The target is a CopG family ribbon-helix-helix protein.

Target sequence: MPIVSLSFPDQMIKEMDQIQRSGGFAGRSELVRSAIRLLLEDSKEKNALSGHMNAIIVVTHDESNEAPITKLKHEFDDIVKTHIHNKISQSNCVELFLLEGDARKVGSMAHEFQKEDKLKSVKLVAID

Starting minibinder sequence: SRLERLLAEAERRLPGEDFRPVAIQQDERGIAIVIFASPDGYVIVFFMSRKDRIYPAILRLRRRR

A model of the two together, with the target as the first chain:
């Protein structure tokens, strides 16, 4: 079994020692192995979720900046099942997209919204 | 109704009394959505799936002064 030396910030070492004791780990090496295993399982679960999914995207934007919304809605029309637009104050609009389809395409749509500089905030929520 | 259950649960889960509903909808698949907004610039969405699970999403409106 190879030995590997790692350096950590002082505050992270204190946090590691707290987690190691409260979580019942025998030592730092066992804690680190468990953390890596969890990250690998999380990565595997993300890959397994590349199939069919339901999600919502909620977007806020200035009333004058509807063009990016229209463009992206059209580009991803095949996964958009419901679209709700509401003016919520003098210059603020909320858009809600209920999506159903391929998980990669849902993720691409969310990514394209997040790249739009004219939007105020973007939130993606995966649902059953 | 499912929408009535969503509204009751959403009102219970709202983080403050200053939130007001701005949209309420149920689609043909039985999925229900309610959207609330506050004067402080928060939007909260409650979404009920066909399995009656409720998913909140909270956004902050960015405001320029």
């Amino acid at each position: 079994m190879p030995i590997v030396s790692l350096s950590f910030p002082d505050q992270m070492i204190k946090e590691m020692d707290q987690i190691q004791r409260s979580g019942g780990f025998a030592g730092r090496s066992e804690l680190v192995r468990s953390a890596i295993r969890l990250l690998l399982e999380d990565s595997k679960e993300k890959n397994a979720l590349s199939g069919h999914m339901n999600a919502i995207i909620v977007v806020t934007h200035d009333e004058s900046n509807e063009a990016p919304i229209t463009k992206l809605k059209h580009e991803f029309d095949d996964i958009v099942k419901t679209h709700i637009h509401n003016k919520i104050s003098q210059s603020n609009c909320v858009e809600l997209f209920l999506l159903e389809g391929d998980a990669r395409k849902v993720g691409s749509m969310a990514h394209e919204f997040q790249k739009e500089d004219k939007l105020k905030s973007v939130k993606l929520v995966a649902i059953d | 109704s499912r929408l009535e259950r969503l509204l009751a649960e959403a009102e219970r889960r709202l983080p403050g009394e200053d939130f007001r509903p701005v949209a309420i909808q149920q689609d043909e698949r039985g999925i229900a959505i309610v959207i609330f907004a506050s004067p402080d610039g928060y939007v909260i969405v409650f979404f009920m799936s066909r399995k009656d699970r409720i998913y909140p999403a909270i956004l902050r409106l960015r405001r320029r002064r």

All structures and binding effects described here are model predictions, and experiments might show something different.

## Step 1: positions 43 and 63

The binder receives two substitutions, V to H at position 43 and R to K at position 63. V43, on the binder's third strand, rests against target V94, while R63 lies in a loop with no lasting target contact.

The pair is expected to hurt, and the starting design is kept. The variant cannot be placed on the target with confidence. A larger, polar ring may fit poorly against a valine, but the two substitutions are not tested separately.

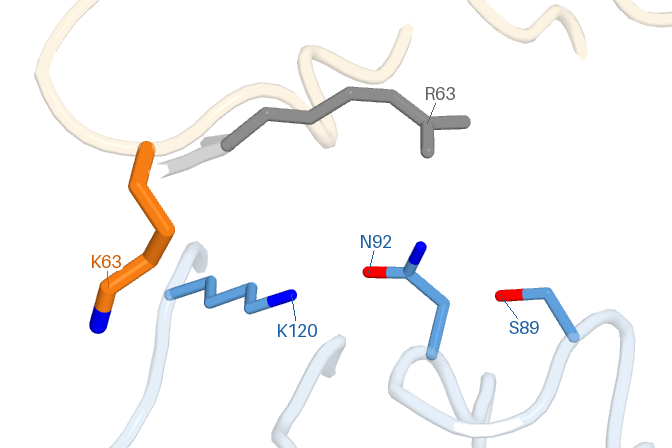
R to K at position 63 near target S89, N92 and K120, with the old side chain gray, the new one orange and target residues blue. Dashes in these pictures mark polar contacts in a single prediction; some don't hold up in repeat predictions, and the text doesn't count them.

## Step 2: positions 43 and 55

This step combines V to I at position 43, next to target V94, with Y to I at position 55. Y55, on the binder's fourth strand, lies against target V125 and I127 and hydrogen bonds to target D128, including its backbone.

These changes are expected to reduce affinity and are dropped. Again, no reliable bound arrangement emerges. Isoleucine lacks tyrosine's broad ring and hydroxyl, which could explain the result, although added bulk at position 43 may also contribute.

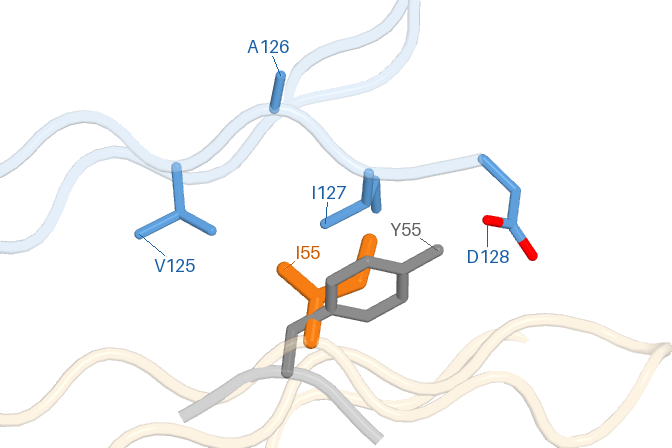
Y to I at position 55 with target V125, A126, I127 and D128, the variant overlaid on the earlier design's pose.

## Step 3: position 25

The only substitution is Q to H at position 25, on the binder's first strand, where glutamine touches target I84.

It is expected to enhance affinity greatly, and the variant becomes the best design so far. H25 still contacts I84, and binder A23 now meets target N86. A flat, less flexible ring may sit better on the isoleucine than glutamine does. The gain comes despite the loss of salt bridges from binder R29 to target E100 and from binder R53 to target D128, so the contacts explain its size only in part.

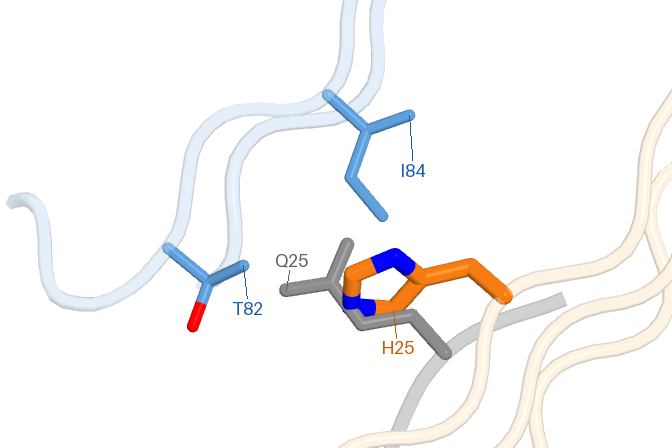
Q to H at position 25, with target T82 and I84.

## Step 4: positions 47 and 63

With H25 in place, the binder takes F to V at position 47 and R to E at position 63. F47, on the third strand, spans target I56, L98 and I127. In this design, R63 rests on target K120.

Together they are expected to help, and both join H25 in the best design so far. V47 contacts only I56, and E63 just grazes K120. Binder H25 now reaches target T82, and binder R29 regains its salt bridge to target E100 and hydrogen bonds to target N54, while the A23 contact disappears. The smaller valine may let the binder settle more comfortably, or glutamate may relieve repulsion near the lysine. Neither can be credited alone.

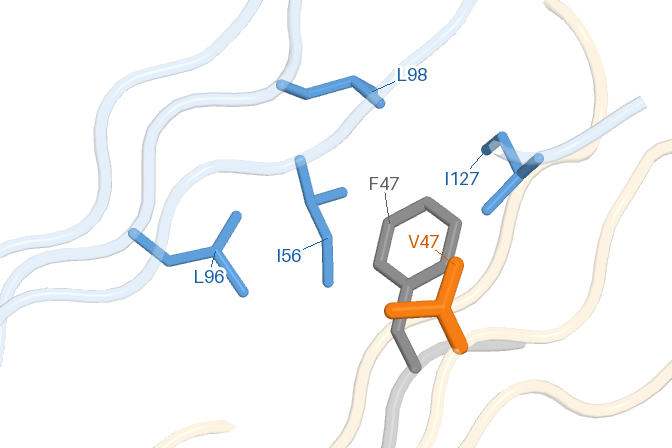
F to V at position 47, with target I56, L96, L98 and I127.

## Step 5: positions 25 and 59

Here the substitutions are H to V at position 25 and L to S at position 59. H25 covers target T82 and I84. L59, on the binder's fourth strand, nestles among target V58, T60, S121, V122 and K123.

The combination is expected to hurt badly and is discarded. V25 retains only I84, and S59 makes no more than glancing contacts. Binder V45 picks up target L96, but the salt bridge from binder R53 to target D128 is lost. Small, polar serine probably leaves the leucine's site underfilled, and removing the histidine may add to the cost.

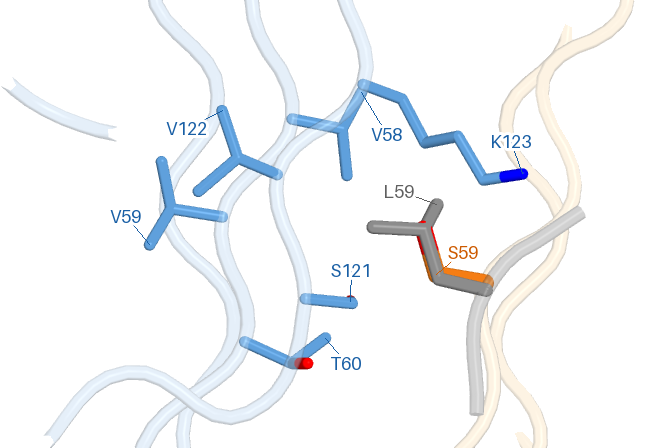
L to S at position 59, with target V58, V59, T60, S121, V122 and K123.

## Step 6: positions 51 and 61

Two binder loop residues change: K to R at position 51 and L to I at position 61. K51 leans on target D128. L61 contacts target T60, I88 and N92, and its backbone hydrogen bonds to target K120.

Affinity is expected to stay about the same, so neither is adopted. R51 remains against D128, and I61 keeps the leucine's neighbors, touching K120 without the hydrogen bond. Binder V22 gains contact with target I88, while binder R60 loses its backbone hydrogen bond to target T60. Preserving charge at one site and hydrophobic bulk at the other probably limits the effect.

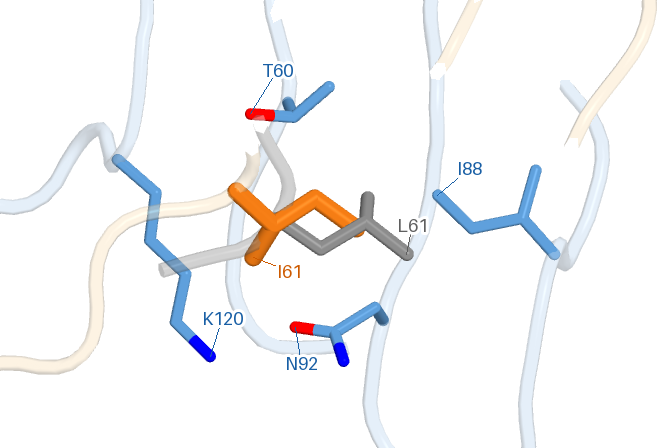
L to I at position 61, with target T60, I88, N92 and K120.

## Step 7: positions 35 and 62

This variant carries I to V at position 35 and R to A at position 62. I35, on the binder's second strand, sits against target L96, and loop residue R62 only brushes target K120.

It is expected to reduce affinity and is set aside. V35 no longer reaches L96 and merely skims target V94, while A62 remains marginal to K120. Binder V45 gains L96, but binder I33 loses target I84. Shortening the side chain at position 35 plausibly loosens this hydrophobic patch.

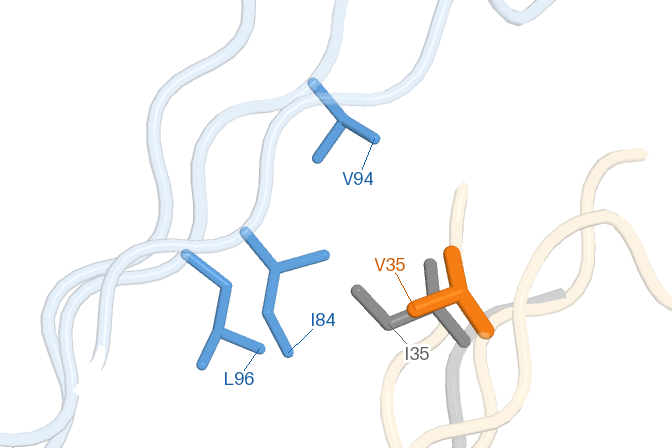
I to V at position 35, with target I84, V94 and L96.

## Step 8: positions 55 and 62

Y to L at position 55 is paired with R to A at position 62. Y55 provides packing against target V125 and I127 and hydrogen bonding to target D128, whereas R62 has only a faint contact with target K120.

The pair is expected to reduce affinity sharply, and the best design so far stands. L55 touches only I127, and A62 still hardly meets K120. Binder V47 gains I127, but binder I33 leaves target I84 and binder L61 loses its hydrogen bond to K120. The likeliest cause is that leucine supplies neither the reach nor the polar group of tyrosine.

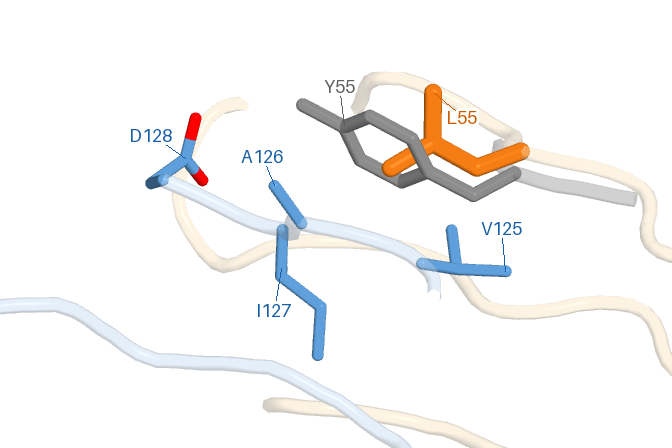
Y to L at position 55, with target V125, A126, I127 and D128.

## Step 9: positions 55 and 61

Y to L at position 55 now accompanies L to I at position 61. The tyrosine engages target V125, I127 and D128, and L61 lies against target T60, I88 and N92 with a backbone hydrogen bond to K120.

This too is expected to hurt severely and is not retained. L55 again holds only I127, and I61 shifts to target V58, T60, S121 and K123. Binder V47 gains I127, but binder S49 and K51 no longer rest on D128, and binder I33 loses target I84. Since I61 is tolerated in step 6, the missing tyrosine is the stronger suspect, perhaps because it fixes the binder's position.

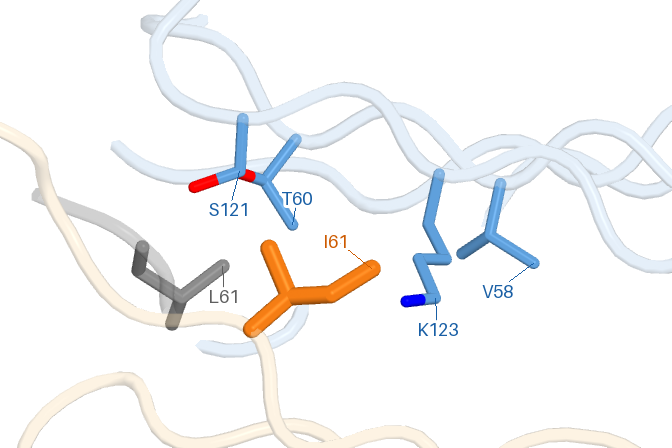
L to I at position 61 with target V58, T60, S121 and K123, the old binder overlaid on the new pose.

## Step 10: position 28

The substitution is E to P at position 28, a binder loop residue with no persistent target contact.

Proline here is expected to hurt, so E28 stays. P28 also makes no stable contact. Binder V43 gains target V94, while binder S49 loses packing on target D128 and binder R60 loses its backbone hydrogen bond to target T60. Proline's restricted backbone may reshape the loop and shift the strands, but no local contact explains the result.

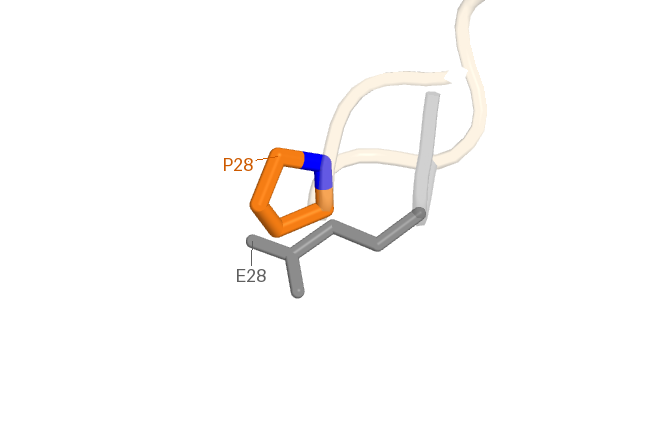
E to P at position 28, the old binder overlaid on the new pose, with no target residue near enough to draw.

## Step 11: positions 20 and 45

The binder takes R to K at position 20 and V to I at position 45. R20, on the first strand, has no consistent target partner. V45, on the third, sits against target V58.

These substitutions are expected to reduce affinity and are left behind. K20 likewise finds no partner, I45 keeps V58, and binder I58 gains a backbone hydrogen bond to target K123. The contacts do not account for the decline. Crowding at position 45 and an indirect effect of replacing R20 are both possible.

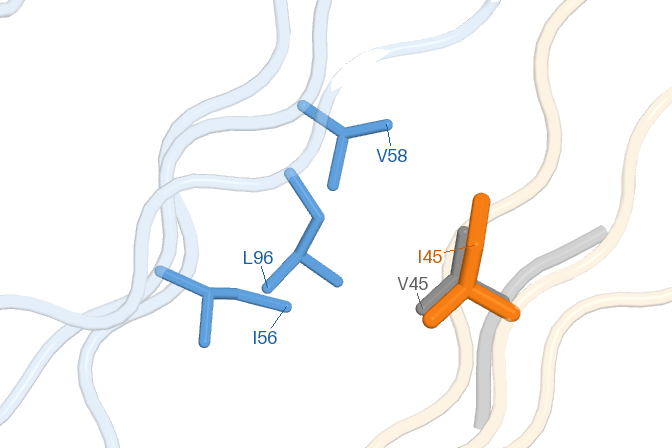
V to I at position 45, with target I56, V58 and L96.

## Step 12: positions 20 and 29

This step makes R to M at position 20 and R to S at position 29. R20 has no regular contact with the target, while R29 reaches from a binder loop to hydrogen bond with target N54 and form a salt bridge with target E100.

The changes are expected to hurt, and both arginines remain. Neither new residue holds a target contact, and backbone hydrogen bonds from binder R60 to target T60 and binder L61 to target K120 disappear. Serine is probably too short, as well as uncharged, to replace R29. However, both variants lacking R20 fare worse, so that position may also matter.

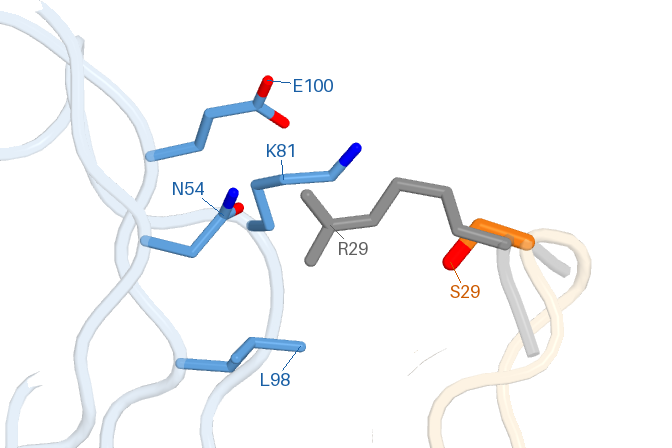
R to S at position 29, with target N54, K81, L98 and E100.

## Step 13: position 61

L to I at position 61 is tested alone. The leucine touches target T60, I88 and N92 and hydrogen bonds through its backbone to K120.

It is expected to make little difference, and L61 is kept. I61 contacts the same residues, without the hydrogen bond. Binder V22 gains target I88, while binder L59 and R60 lose their interactions with target T60. The site appears to accept either isomer, which supports attributing the loss in step 9 mainly to position 55.

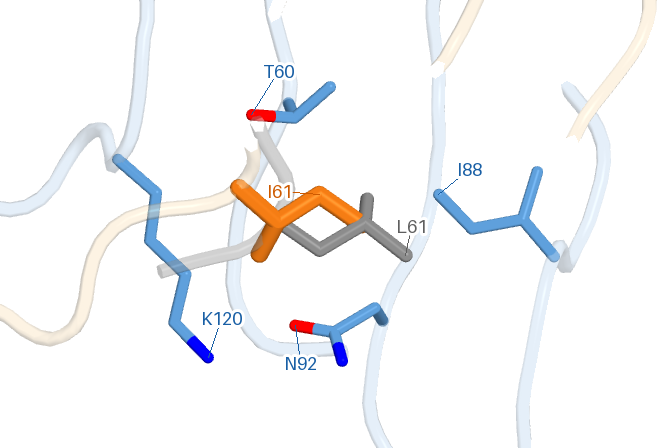
L to I at position 61 on its own, with target T60, I88, N92 and K120.

## Step 14: positions 47 and 58

The substitutions are V to R at position 47 and I to M at position 58. Binder V47 rests on target I56, and binder I58, on the fourth strand, only skims target K123.

A variant with both is expected to reduce affinity greatly and is rejected. It has no dependable bound pose. Position 47 faces a hydrophobic patch that accommodates phenylalanine or valine, and burying a charge there is probably costly. A contribution from M58 cannot be excluded.

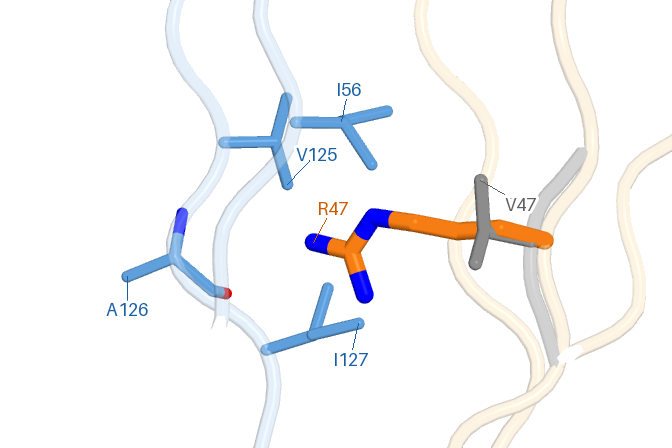
V to R at position 47 with target I56, V125, A126 and I127, the variant overlaid on the earlier design's pose.

## Step 15: positions 37 and 61

A to S at position 37 comes with L to M at position 61. A37, on the binder's second strand, lightly brushes target I88. L61 lies against target T60, I88 and N92 and hydrogen bonds to K120.

The pair is expected neither to help nor to hurt appreciably, and is not carried forward. S37 sits more firmly against I88, and M61 preserves all the leucine's interactions. Flexible, hydrophobic methionine seems able to fill the same space.

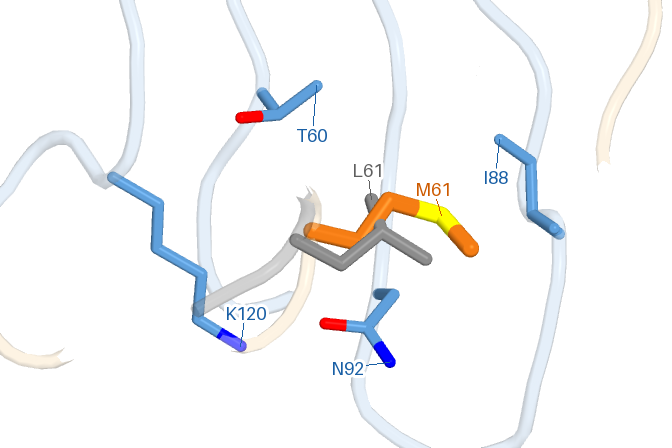
L to M at position 61, with target T60, I88, N92 and K120.

## Step 16: position 62

R to A at position 62 is made by itself, replacing a binder loop side chain that scarcely contacts target K120.

No appreciable change in affinity is expected, and R62 stays. A62 settles against K120, while binder L61 loses its backbone hydrogen bond to that residue. The arginine appears dispensable, suggesting that the losses in steps 7 and 8 arise mainly at positions 35 and 55, respectively.

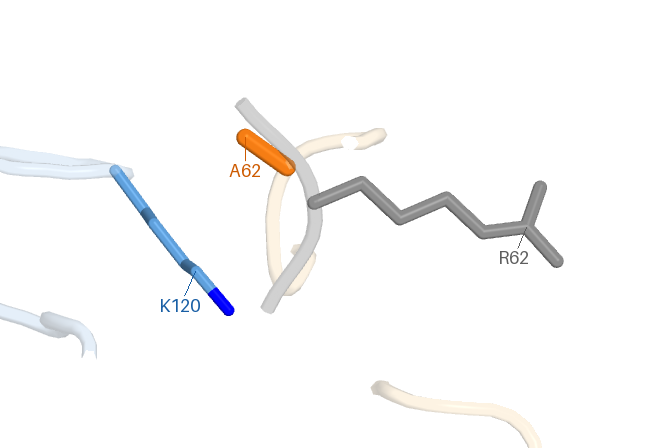
R to A at position 62, with target K120.

## Step 17: positions 22 and 60

The binder receives V to A at position 22 and R to P at position 60. Both original residues are on strands and hydrogen bond through their backbones, V22 to target N86 and R60 to target T60.

Affinity is expected to remain much as it is, and neither substitution is taken up. Both hydrogen bonds persist, and P60 also packs against and hydrogen bonds to target S121. Binder V45 gains target L96, and binder I58 forms a backbone hydrogen bond to target K123. These positions probably tolerate change because they work through the main chain, where proline can still accept hydrogen bonds.

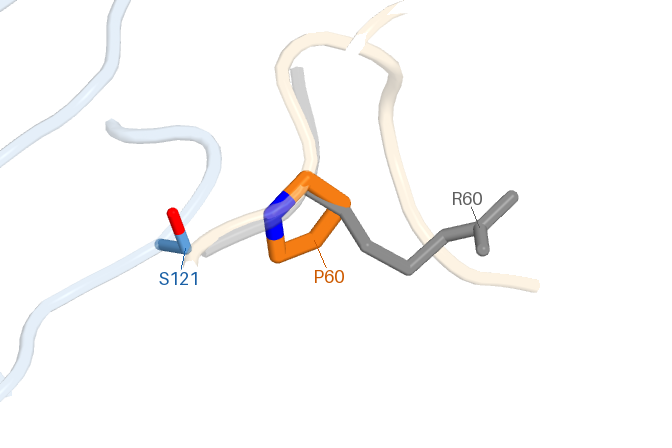
R to P at position 60, with target S121.

## Step 18: position 51

The single substitution is K to R at position 51, where the binder's lysine lies against target D128.

Its expected effect on affinity is negligible, so K51 is retained. R51 makes the same contact, and the rest of the interface is unchanged. Either long, positively charged side chain seems to suit this acidic neighbor.

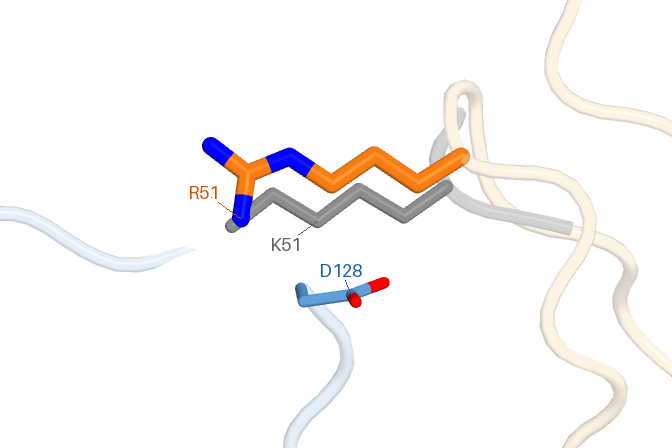
K to R at position 51, with target D128.

## The resulting design and the target's preferences

The best design overall comes from step 4 and carries Q to H at position 25, F to V at position 47 and R to E at position 63. Its interface is modeled with confidence, and it is expected to enhance affinity greatly over the starting design.

Final minibinder sequence: SRLERLLAEAERRLPGEDFRPVAIHQDERGIAIVIFASPDGYVIVFVMSRKDRIYPAILRLRERR

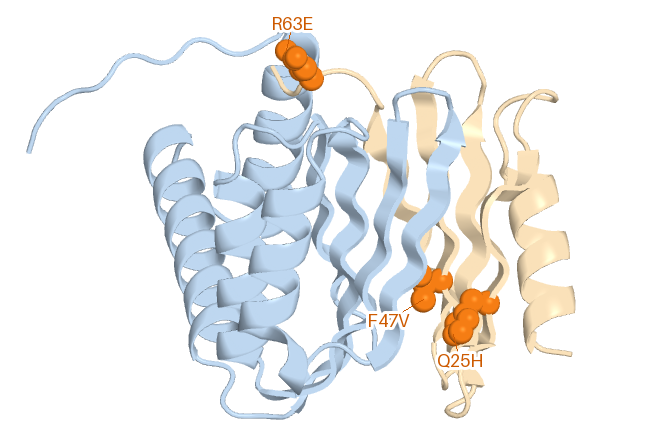
The final complex, with the target pale blue, the binder pale orange and side chains that differ from the start shown as orange spheres.

The predictions favor a binder that lays hydrophobic strand residues across the target's own strands. Binder I31, I33 and I35 cover target L98, I84 and L96, while binder V45 and V47 meet target V58 and I56. Position 35 appears to need isoleucine's reach, and position 59 a substantial hydrophobic side chain such as leucine. More bulk is not always favored, since the best design has valine in place of phenylalanine at position 47.

Around this core, the predictions favor histidine at binder position 25, against target T82 and I84, which is the only improvement traced to a single substitution. They also favor tyrosine at position 55, combining packing on target V125 and I127 with hydrogen bonding to target D128. Binder S49, K51 and R53 gather around that same aspartate, and binder R29 pairs with target N54 and E100. Position 61 accepts leucine, isoleucine or methionine, and positions 22, 37, 51, 60 and 62 tolerate the replacements tried.

The predictions disfavor proline at binder position 28 and, on the evidence of paired substitutions, an aliphatic residue at 55, serine at 29 or 59, valine at 35 and arginine at 47. Enlarging V43 or V45, or replacing R20, also accompanies poorer predicted binding, although their individual effects remain unresolved.